The target, bacterial SsrA-binding protein: MSKNRKALHDYTVDETVEAGIMLAGSEVKSIRAGRVQLKDAYAMIDDRGECFLHQLHVTEYPNATHFQHAPLRTRKLLLHKEELERLARKVSEKGYTLIPLELYLKNRRIKVKLGLCRGKREYDKRETIKARDEDRDRRRGES

The starting binder, a nanobody (VHH): QVQLVESGGGLVQPGRSLRLSCAASGYTISDNLLAWYRQAPGKQRELVASIMHNGSTNYADSVKGRFTISRDNGKNTVYLQMNSLKPEDTAVYYCNVGPGLYWGQGTQVTVSS

Structure prediction before any mutation:
Amino acid sequence: MSKNRKALHDYTVDETVEAGIMLAGSEVKSIRAGRVQLKDAYAMIDDRGECFLHQLHVTEYPNATHFQHAPLRTRKLLLHKEELERLARKVSEKGYTLIPLELYLKNRRIKVKLGLCRGKREYDKRETIKARDEDRDRRRGES
Amino acid sequence: QVQLVESGGGLVQPGRSLRLSCAASGYTISDNLLAWYRQAPGKQRELVASIMHNGSTNYADSVKGRFTISRDNGKNTVYLQMNSLKPEDTAVYYCNVGPGLYWGQGTQVTVSS
């Protein structure tokens, strides 16, 4: 299990979704041993509507004789098509970023808790400015 | 309030070098992925280089061996050293404190013969 404590500090999490993750056997072993870092990781949905996790660091498994994974390789995330379509719209329209918040075990499989996130300081700033601007200045929409 | 101030862009001849800087204020960047992106007219914004909190770097194939990203956490700044510049490097370059958290306003780099 691993948590992205930095992300919970820096971002406001508006919602979460559970995703599967495609892993090599050596990666599964490393993650179960806690040899994984979520800091700096993020997910993107591509033009084909598929979701990929970038910059997830999974330490090499020391006793692999037949296969070694590259620690920072891009990994496919598995979500329902409807979830992917909804998230893609929110990310493109709302300025959100998809951040892996947690890796956990469910029925012996590794799952990713993905957060739909905005910067915490940017979120607070926009809400405050919106309230004051609506009172005195209605021209913010032109920018 | 968080500000990212980019500098170091300009017009240069092919084969020359530029060094971009991005200084952050109002936010300590030492624990963040830092990145430079670029966008040429009519093209999508693309990742050029990134550097993780632990110093590990990643580069787009088109710039590998020519560009070097670095960070100075003491100065709260990220750099992009761009050597052997080519016309195809012409773009607006954006600093990102991330993933996706804060963006700079961009600095123009033009490489023309």
């Amino acid at each position: 299990m691993s948590k992205n404590r930095k992300a919970l500090h820096d971002y406001t999490v508006d919602e979460t979704v559970e995703a599967g993750i495609m892993l090599a056997g050596s990666e599964v072993k490393s993650i179960r041993a806690g040899r994984v870092q979520l800091k700096d990781a993020y997910a993107m949905i591509d033009d084909r509507g598929e979701c990929f996790l970038h910059q997830l660091h999974v330490t090499e498994y020391p006793n692999a004789t037949h296969f070694q994974h590259a620690p920072l390789r891009t990994r496919k995330l598995l979500l329902h098509k409807e979830e992917l379509e909804r998230l893609a719209r929110k990310v493109s329209e709302k300025g959100y970023t998809l951040i892996p918040l947690e890796l956990y075990l469910k029925n012996r499989r590794i799952k990713v808790k993905l957060g739909l996130c905005r910067g915490k300081r940017e979120y607070d700033k926009r809400e405050t400015i919106k309230a004051r601007d609506e009172d005195r200045d209605r021209r913010r929409g032109e920018s | 309030q968080v500000q990212l101030v980019e500098s170091g862009g300009g017009l240069v001849q092919p084969g020359r070098s530029l060094r971009l800087s991005c200084a952050a204020s109002g936010y300590t960047i030492s624990d963040n992925l830092l990145a430079w992106y670029r966008q040429a007219p009519g093209k999508q914004r693309e990742l050029v280089a990134s550097i993780m909190h632990n110093g590990s770097t990643n580069y787009a194939d088109s710039v590998k061996g020519r560009f070097t990203i670095s960070r100075d956490n003491g100065k709260n700044t990220v750099y992009l050293q761009m050597n052997s510049l080519k016309p195809e490097d012409t773009a607006v370059y954006y600093c990102n404190v991330g993933p996706g958290l804060y963006w700079g306003q961009g600095t123009q780099v033009t490489v023309s013969s």

The site on the target combines Lys6 and Asp10 from a helix, Tyr11, Tyr42, Thr97 and Ile99 from strands, and loop residues including Lys39, Asp40, Gln55, His57, Leu72 and Arg121. The nanobody approaches it with its three variable loops, CDR1, CDR2 and CDR3. Numbering runs sequentially along each chain and follows no antibody scheme.

All structures and binding effects here are computed, and none is measured. Each design is compared with the parent sequence, meaning the best one so far. Swaps are always in the binder.

## Design 1: D31F

Problem: Characterise the predicted binding outcome of D31F in CDR1.

Solution: Greatly impaired binding is predicted. The binder's Asp31 rests against the target's Lys6 and forms a salt bridge with Lys39. With phenylalanine, no reliable pose emerges. A bulky, uncharged ring probably makes a poor partner for these positively charged lysines. The starting sequence remains the parent.

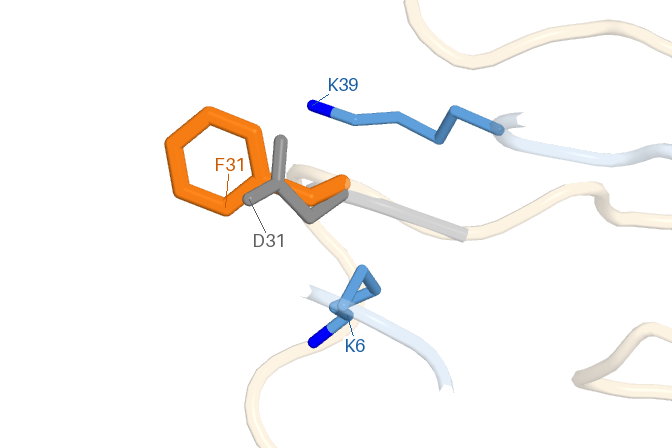
D31F laid onto the parent's pose near Lys6 and Lys39, with the old side chain gray, the new one orange and target residues blue. Throughout, dashed lines are the polar contacts of just the one model drawn; the text counts only contacts that most of the models share.

## Design 2: D31E

Problem: Is D31E expected to help or hurt?

Solution: It is expected to help. Like aspartate, Glu31 lies against the target's Lys6 and pairs with Lys39, so the contacts alone do not explain the gain. Glutamate keeps the negative charge on a longer side chain, which may let it reach the lysine more comfortably. D31E enters the parent sequence.

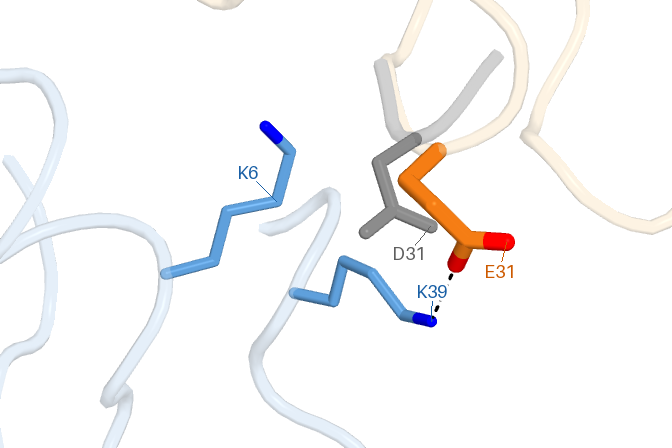
D31E beside the target's Lys6 and Lys39.

## Design 3: S50N and M52H

Problem: Weaker or stronger in prediction: the binder with S50N and M52H, both in CDR2?

Solution: Much stronger, as predicted. Asn50 keeps the hydrogen bond that serine makes to the target's Gln55. Met52 lies against the target's Asp40, Gln55 and Leu72, and His52 retains Asp40 and Leu72. Elsewhere, the binder's Leu33 now meets Gln55, His53 adds a backbone hydrogen bond to Asp40, and Pro99 rests on Asp40.

The pair may seat the binder more snugly around Asp40, though this design cannot divide the credit between the swaps. Both are carried forward.

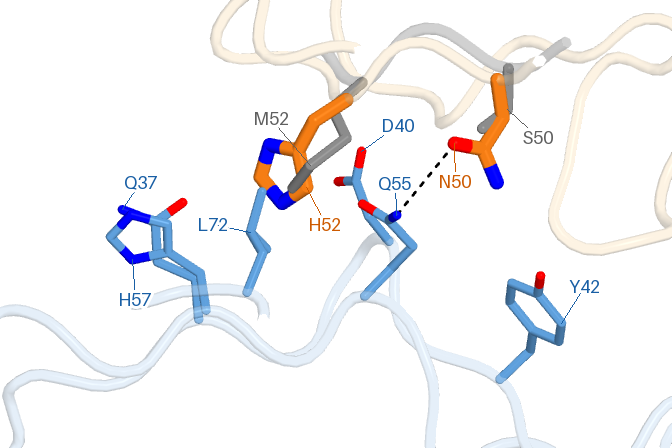
S50N and M52H among the target's Asp40, Gln55, His57 and Leu72.

## Design 4: H52M and L101A

Problem: Is the variant with H52M in CDR2 and L101A in CDR3 predicted to bind worse than the parent sequence?

Solution: Yes, it is predicted to be far worse. In the parent, His52 touches the target's Asp40 and Leu72, while Leu101 covers Asp10 and Tyr11. The variant has no dependable pose. Alanine is probably too short to stand in for leucine, but either swap could be responsible. Neither is kept.

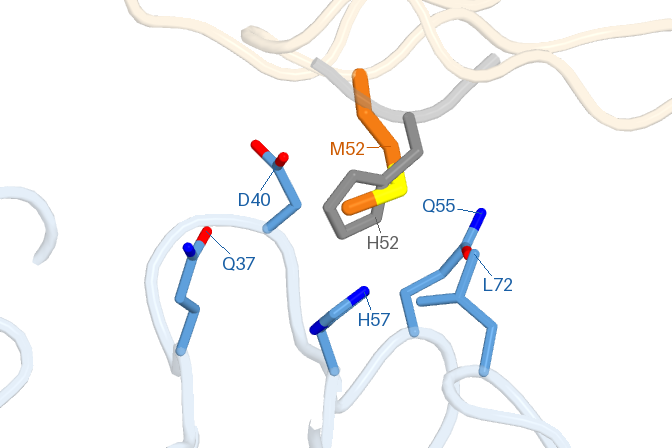
H52M near the target's Asp40, Gln55, His57 and Leu72.

## Design 5: G100Y

Problem: Does G100Y in CDR3 impair predicted binding?

Solution: No, it improves predicted binding. Gly100, with no side chain, only grazes the target's Thr97. Tyrosine lies against both Thr97 and Tyr42, and the binder's His52 gains contact with the target's His57. The broad ring plausibly covers strand surface that glycine leaves bare. G100Y joins the parent sequence.

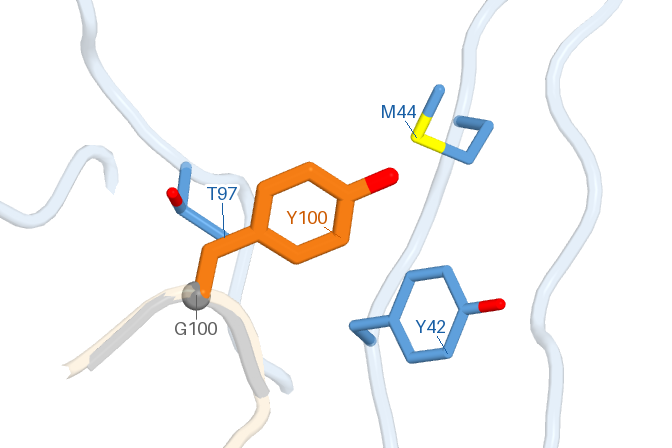
G100Y with the target's Tyr42, Met44 and Thr97.

## Design 6: Y27F

Problem: Characterise the modelled effect of Y27F in CDR1.

Solution: Modelled binding is greatly impaired. The binder's Tyr27 hydrogen-bonds to the target's Lys6 and Asp10 and leans on Asp10. Phe27 holds no lasting contact, and the pose shifts. Glu31 also loses touch with Lys6, and His52 loses a hydrogen bond to Asp40.

Phenylalanine is tyrosine without its hydroxyl, so that small polar group appears to anchor CDR1 to the target's helix. Tyr27 stays.

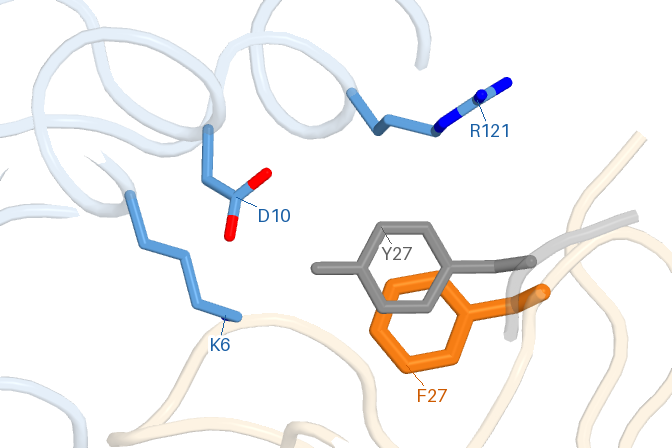
Y27F near the target's Lys6, Asp10 and Arg121.

## Design 7: Y100L

Problem: Does Y100L in CDR3 help or hurt in prediction?

Solution: It is predicted to hurt badly. Leucine still reaches the target's Thr97 but gives up Tyr42. The binder also loses a hydrogen bond from Asn54 to the target's His57, and its Pro99 parts from Ile99. A greasy side chain is apparently not enough here: a flat ring may fit against Tyr42 in a way that branched leucine cannot. The parent keeps Tyr100.

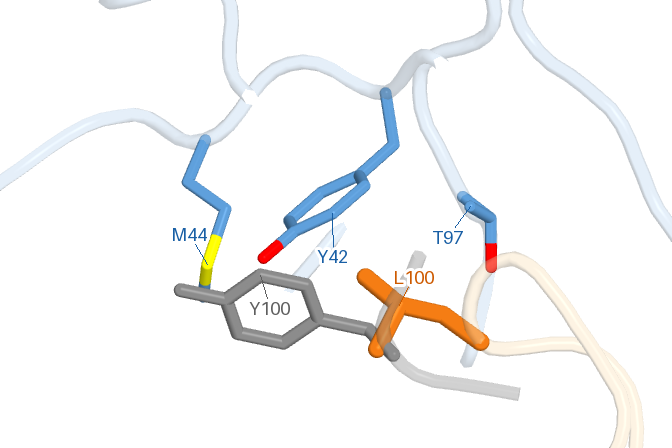
Y100L with the target's Tyr42, Met44 and Thr97.

## Design 8: L33D and S56R

Problem: Is the binder with L33D in CDR1 and S56R in CDR2 expected to be weaker or stronger?

Solution: It is expected to be much weaker. The binder's Leu33 nestles against the target's Asp40, Tyr42 and Gln55, and its backbone hydrogen-bonds to Asp40. Ser56 merely brushes Leu72. No trustworthy pose is found for the variant.

Aspartate at 33 would replace nonpolar packing with a negative charge beside Asp40. That is a likely cause, although the large new arginine may contribute. Both swaps are dropped.

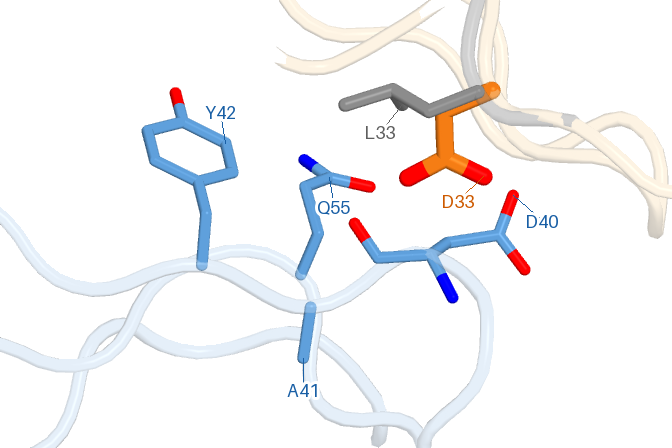
L33D laid onto the parent's pose near the target's Asp40, Ala41, Tyr42 and Gln55.

## Design 9: H52S

Problem: Is the H52S variant, changed in CDR2, predicted to bind worse than the parent sequence?

Solution: No, it is predicted to be about equivalent. His52 hydrogen-bonds to the target's Asp40 and sits against Asp40, His57 and Leu72. Serine only skims Asp40 and Gln55, the pose shifts, and the binder's Asn54 loses its bond to His57.

The contacts do not explain why so much can go at no evident cost, but histidine's interactions seem dispensable when a small polar residue replaces it. With no gain, the parent stays as it is.

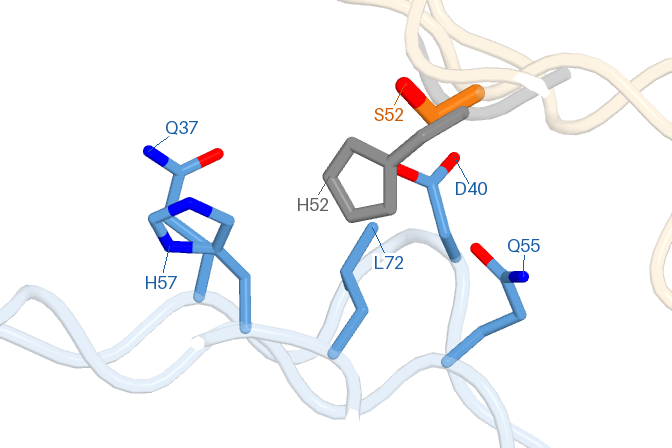
H52S near the target's Asp40, Gln55, His57 and Leu72.

## Design 10: P99G and L101M

Problem: Do P99G and L101M, both in CDR3, impair computed binding?

Solution: Yes, computed binding is severely impaired. In the parent, Pro99 fits against the target's Asp40, Tyr42 and Ile99 and makes a backbone hydrogen bond to Tyr11. Leu101 lies on Asp10 and Tyr11.

The variant docks differently. Gly99 pairs backbone to backbone with the target's Ile45 and Tyr96, while Met101 does so with Ile45 and touches Met44 and Asp46. Trading rigid proline for flexible glycine may loosen the loop, but the two swaps cannot be separated. Neither is retained.

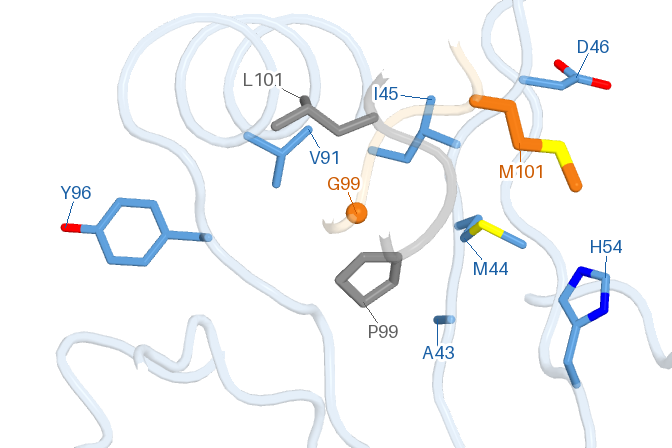
P99G and L101M, with the parent laid onto the new pose, near the target's Met44, Ile45, Asp46 and Tyr96.

## Design 11: Y27A and N32T

Problem: Characterise the predicted outcome of Y27A with N32T, both in CDR1.

Solution: Predicted binding falls sharply. The binder's Tyr27 and Asn32 both hydrogen-bond to the target's Lys6, and Tyr27 also engages Asp10. The variant finds no convincing pose. Alanine lacks the hydroxyl whose removal is so costly in Y27F, which could be explanation enough, so the effect of N32T is unknown. The parent is unchanged.

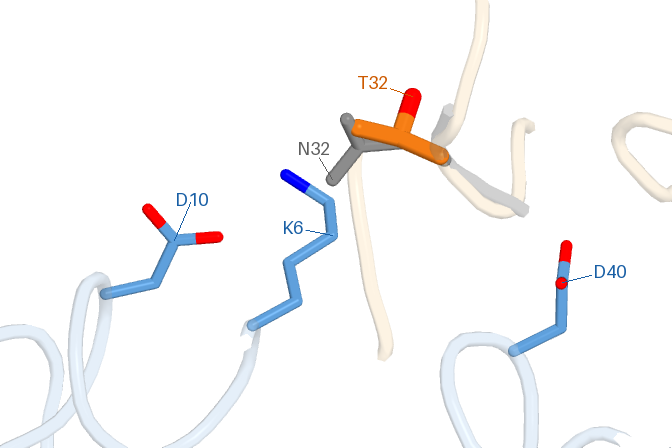
N32T laid onto the parent's pose near the target's Lys6, Asp10 and Asp40.

## Design 12: N50D and P99W

Problem: Are N50D in CDR2 and P99W in CDR3 expected to help or hurt?

Solution: Together they are expected to hurt greatly. Asn50 hydrogen-bonds to the target's Gln55, and Pro99 occupies the space by Asp40, Tyr42 and Ile99. No reliable pose remains. Aspartate brings a charge to a neutral pairing, while tryptophan is far bulkier than proline and frees its backbone. Either could be the trouble, and both are discarded.

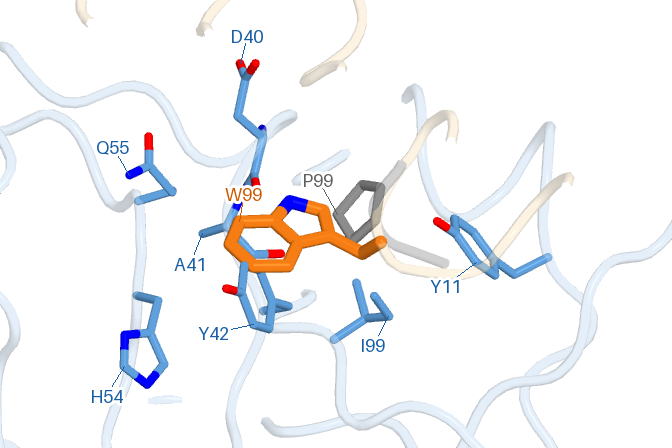
P99W laid onto the parent's pose among the target's Tyr11, Asp40, Tyr42 and Ile99.

## Design 13: Y102K

Problem: Weaker or stronger, as modelled: the binder with Y102K in CDR3?

Solution: The modelled binder is much weaker. Tyr102 rests against the target's Arg121, whereas Lys102 keeps no stable contact and the binder adopts another pose. Aromatic rings can lie favorably against arginine, while lysine would bring like charges together, which may account for the loss. Tyr102 stays.

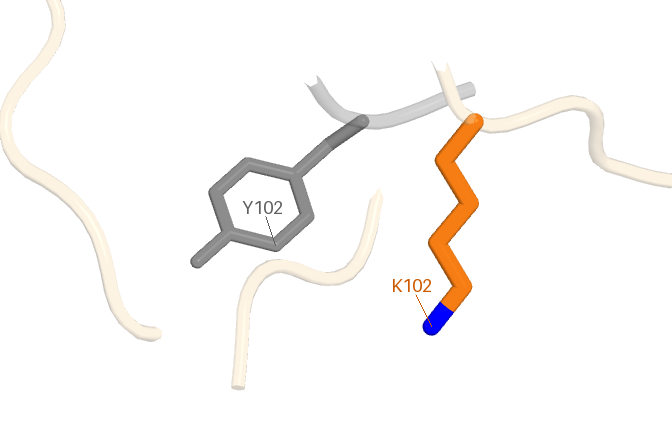
Y102K, with the parent laid onto the new pose and no target residue close enough to draw.

## Design 14: P99I

Problem: Is the P99I variant, changed in CDR3, predicted to bind worse than the parent sequence?

Solution: Yes, far worse in prediction. Isoleucine is nonpolar and might seem suited to the patch formed by the target's Tyr42 and Ile99, yet it yields no dependable pose. This lone swap points to proline itself. Its compact ring restrains the backbone, perhaps positioning it for the hydrogen bond to the target's Tyr11. Pro99 stays.

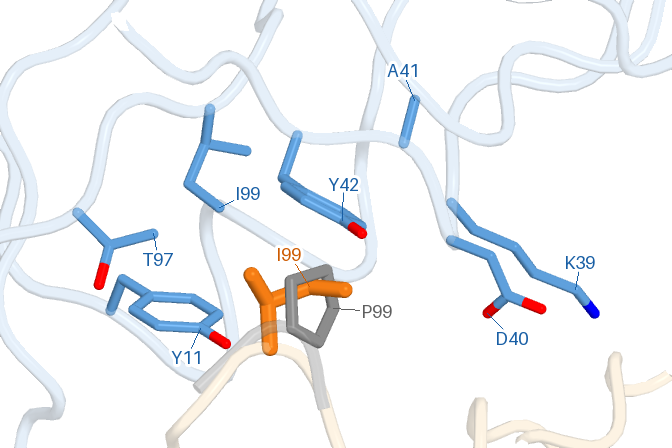
P99I among the target's Tyr11, Asp40, Tyr42 and Ile99.

## Design 15: H52M

Problem: Does H52M alone, in CDR2, impair predicted binding?

Solution: Yes, predicted binding is strongly impaired. Methionine still touches the target's Asp40 and Leu72 but lacks histidine's hydrogen bond to Asp40 and its contact with His57. The pose shifts, separating the binder's Leu33 from Gln55 and its Asn54 from His57.

Serine also gives up that hydrogen bond and is tolerated, so the missing bond is an incomplete explanation. More likely, a long nonpolar side chain sits poorly in this largely polar spot. This suggests that M52H contributes to the gain in design 3. His52 stays.

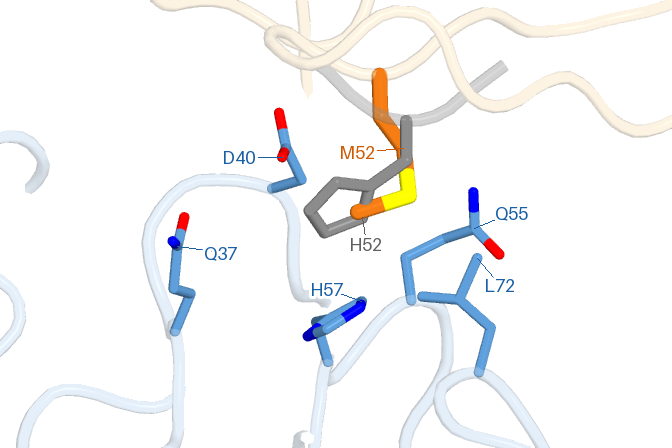
H52M near the target's Asp40, Gln55, His57 and Leu72.

## Design 16: N50S and P99L

Problem: Characterise the computed outcome of N50S in CDR2 with P99L in CDR3.

Solution: Computed binding is greatly impaired. The swaps replace Asn50, which bonds to the target's Gln55, and Pro99, which engages Tyr11, Asp40, Tyr42 and Ile99. No credible pose results. Serine bonds to Gln55 in the starting design, and every proline replacement tried fares poorly, so P99L is the likelier cause, though it is not tested alone. Neither swap is kept.

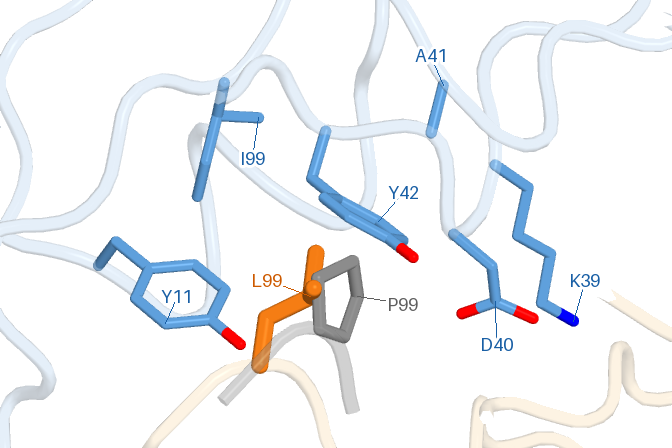
P99L among the target's Tyr11, Asp40, Tyr42 and Ile99.

## What the target wants

The best sequence overall is that of design 5: QVQLVESGGGLVQPGRSLRLSCAASGYTISENLLAWYRQAPGKQRELVANIHHNGSTNYADSVKGRFTISRDNGKNTVYLQMNSLKPEDTAVYYCNVGPYLYWGQGTQVTVSS

It carries D31E, S50N, M52H and G100Y, and is predicted to bind far better than the start, with a confidently modelled interface.

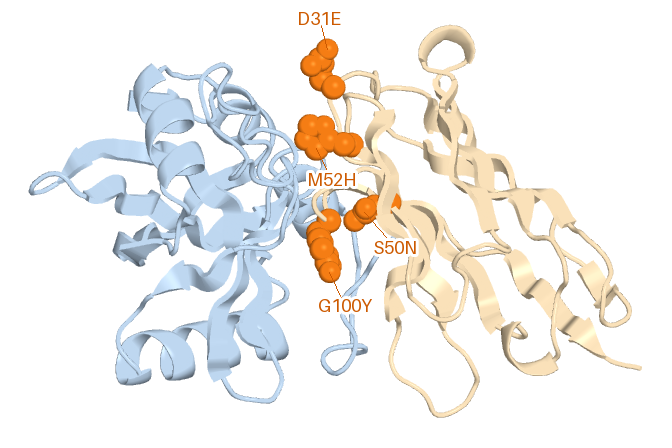
The whole final complex, with the target pale blue, the binder pale orange and side chains that differ from the start as orange spheres.

In CDR1, the predictions favor polar partners for the target's charges: Tyr27 with its hydroxyl toward Lys6 and Asp10, and an acid at 31, preferably glutamate, toward Lys39. Asn32 bonds to Lys6 and Leu33 covers Asp40, Tyr42 and Gln55, though neither is varied alone.

In CDR2, they favor Asn50 facing the target's Gln55, together with histidine at 52, where serine does about as well. The binder's His53 and Asn54, never varied, add hydrogen bonds to the target's Gln37, Asp40 and His57.

In CDR3, they favor rigid Pro99 beside the target's Tyr42 and Ile99, an aromatic Tyr100 against Tyr42 and Thr97, and Tyr102 against Arg121. Leu101 covers the target's Asp10 and Tyr11 but is changed only in combination.

The predictions argue against removing the hydroxyl at 27, replacing Pro99, or placing phenylalanine at 31, methionine at 52, leucine at 100 or lysine at 102. Less certainly, they also disfavor an acid at 33, next to the target's Asp40.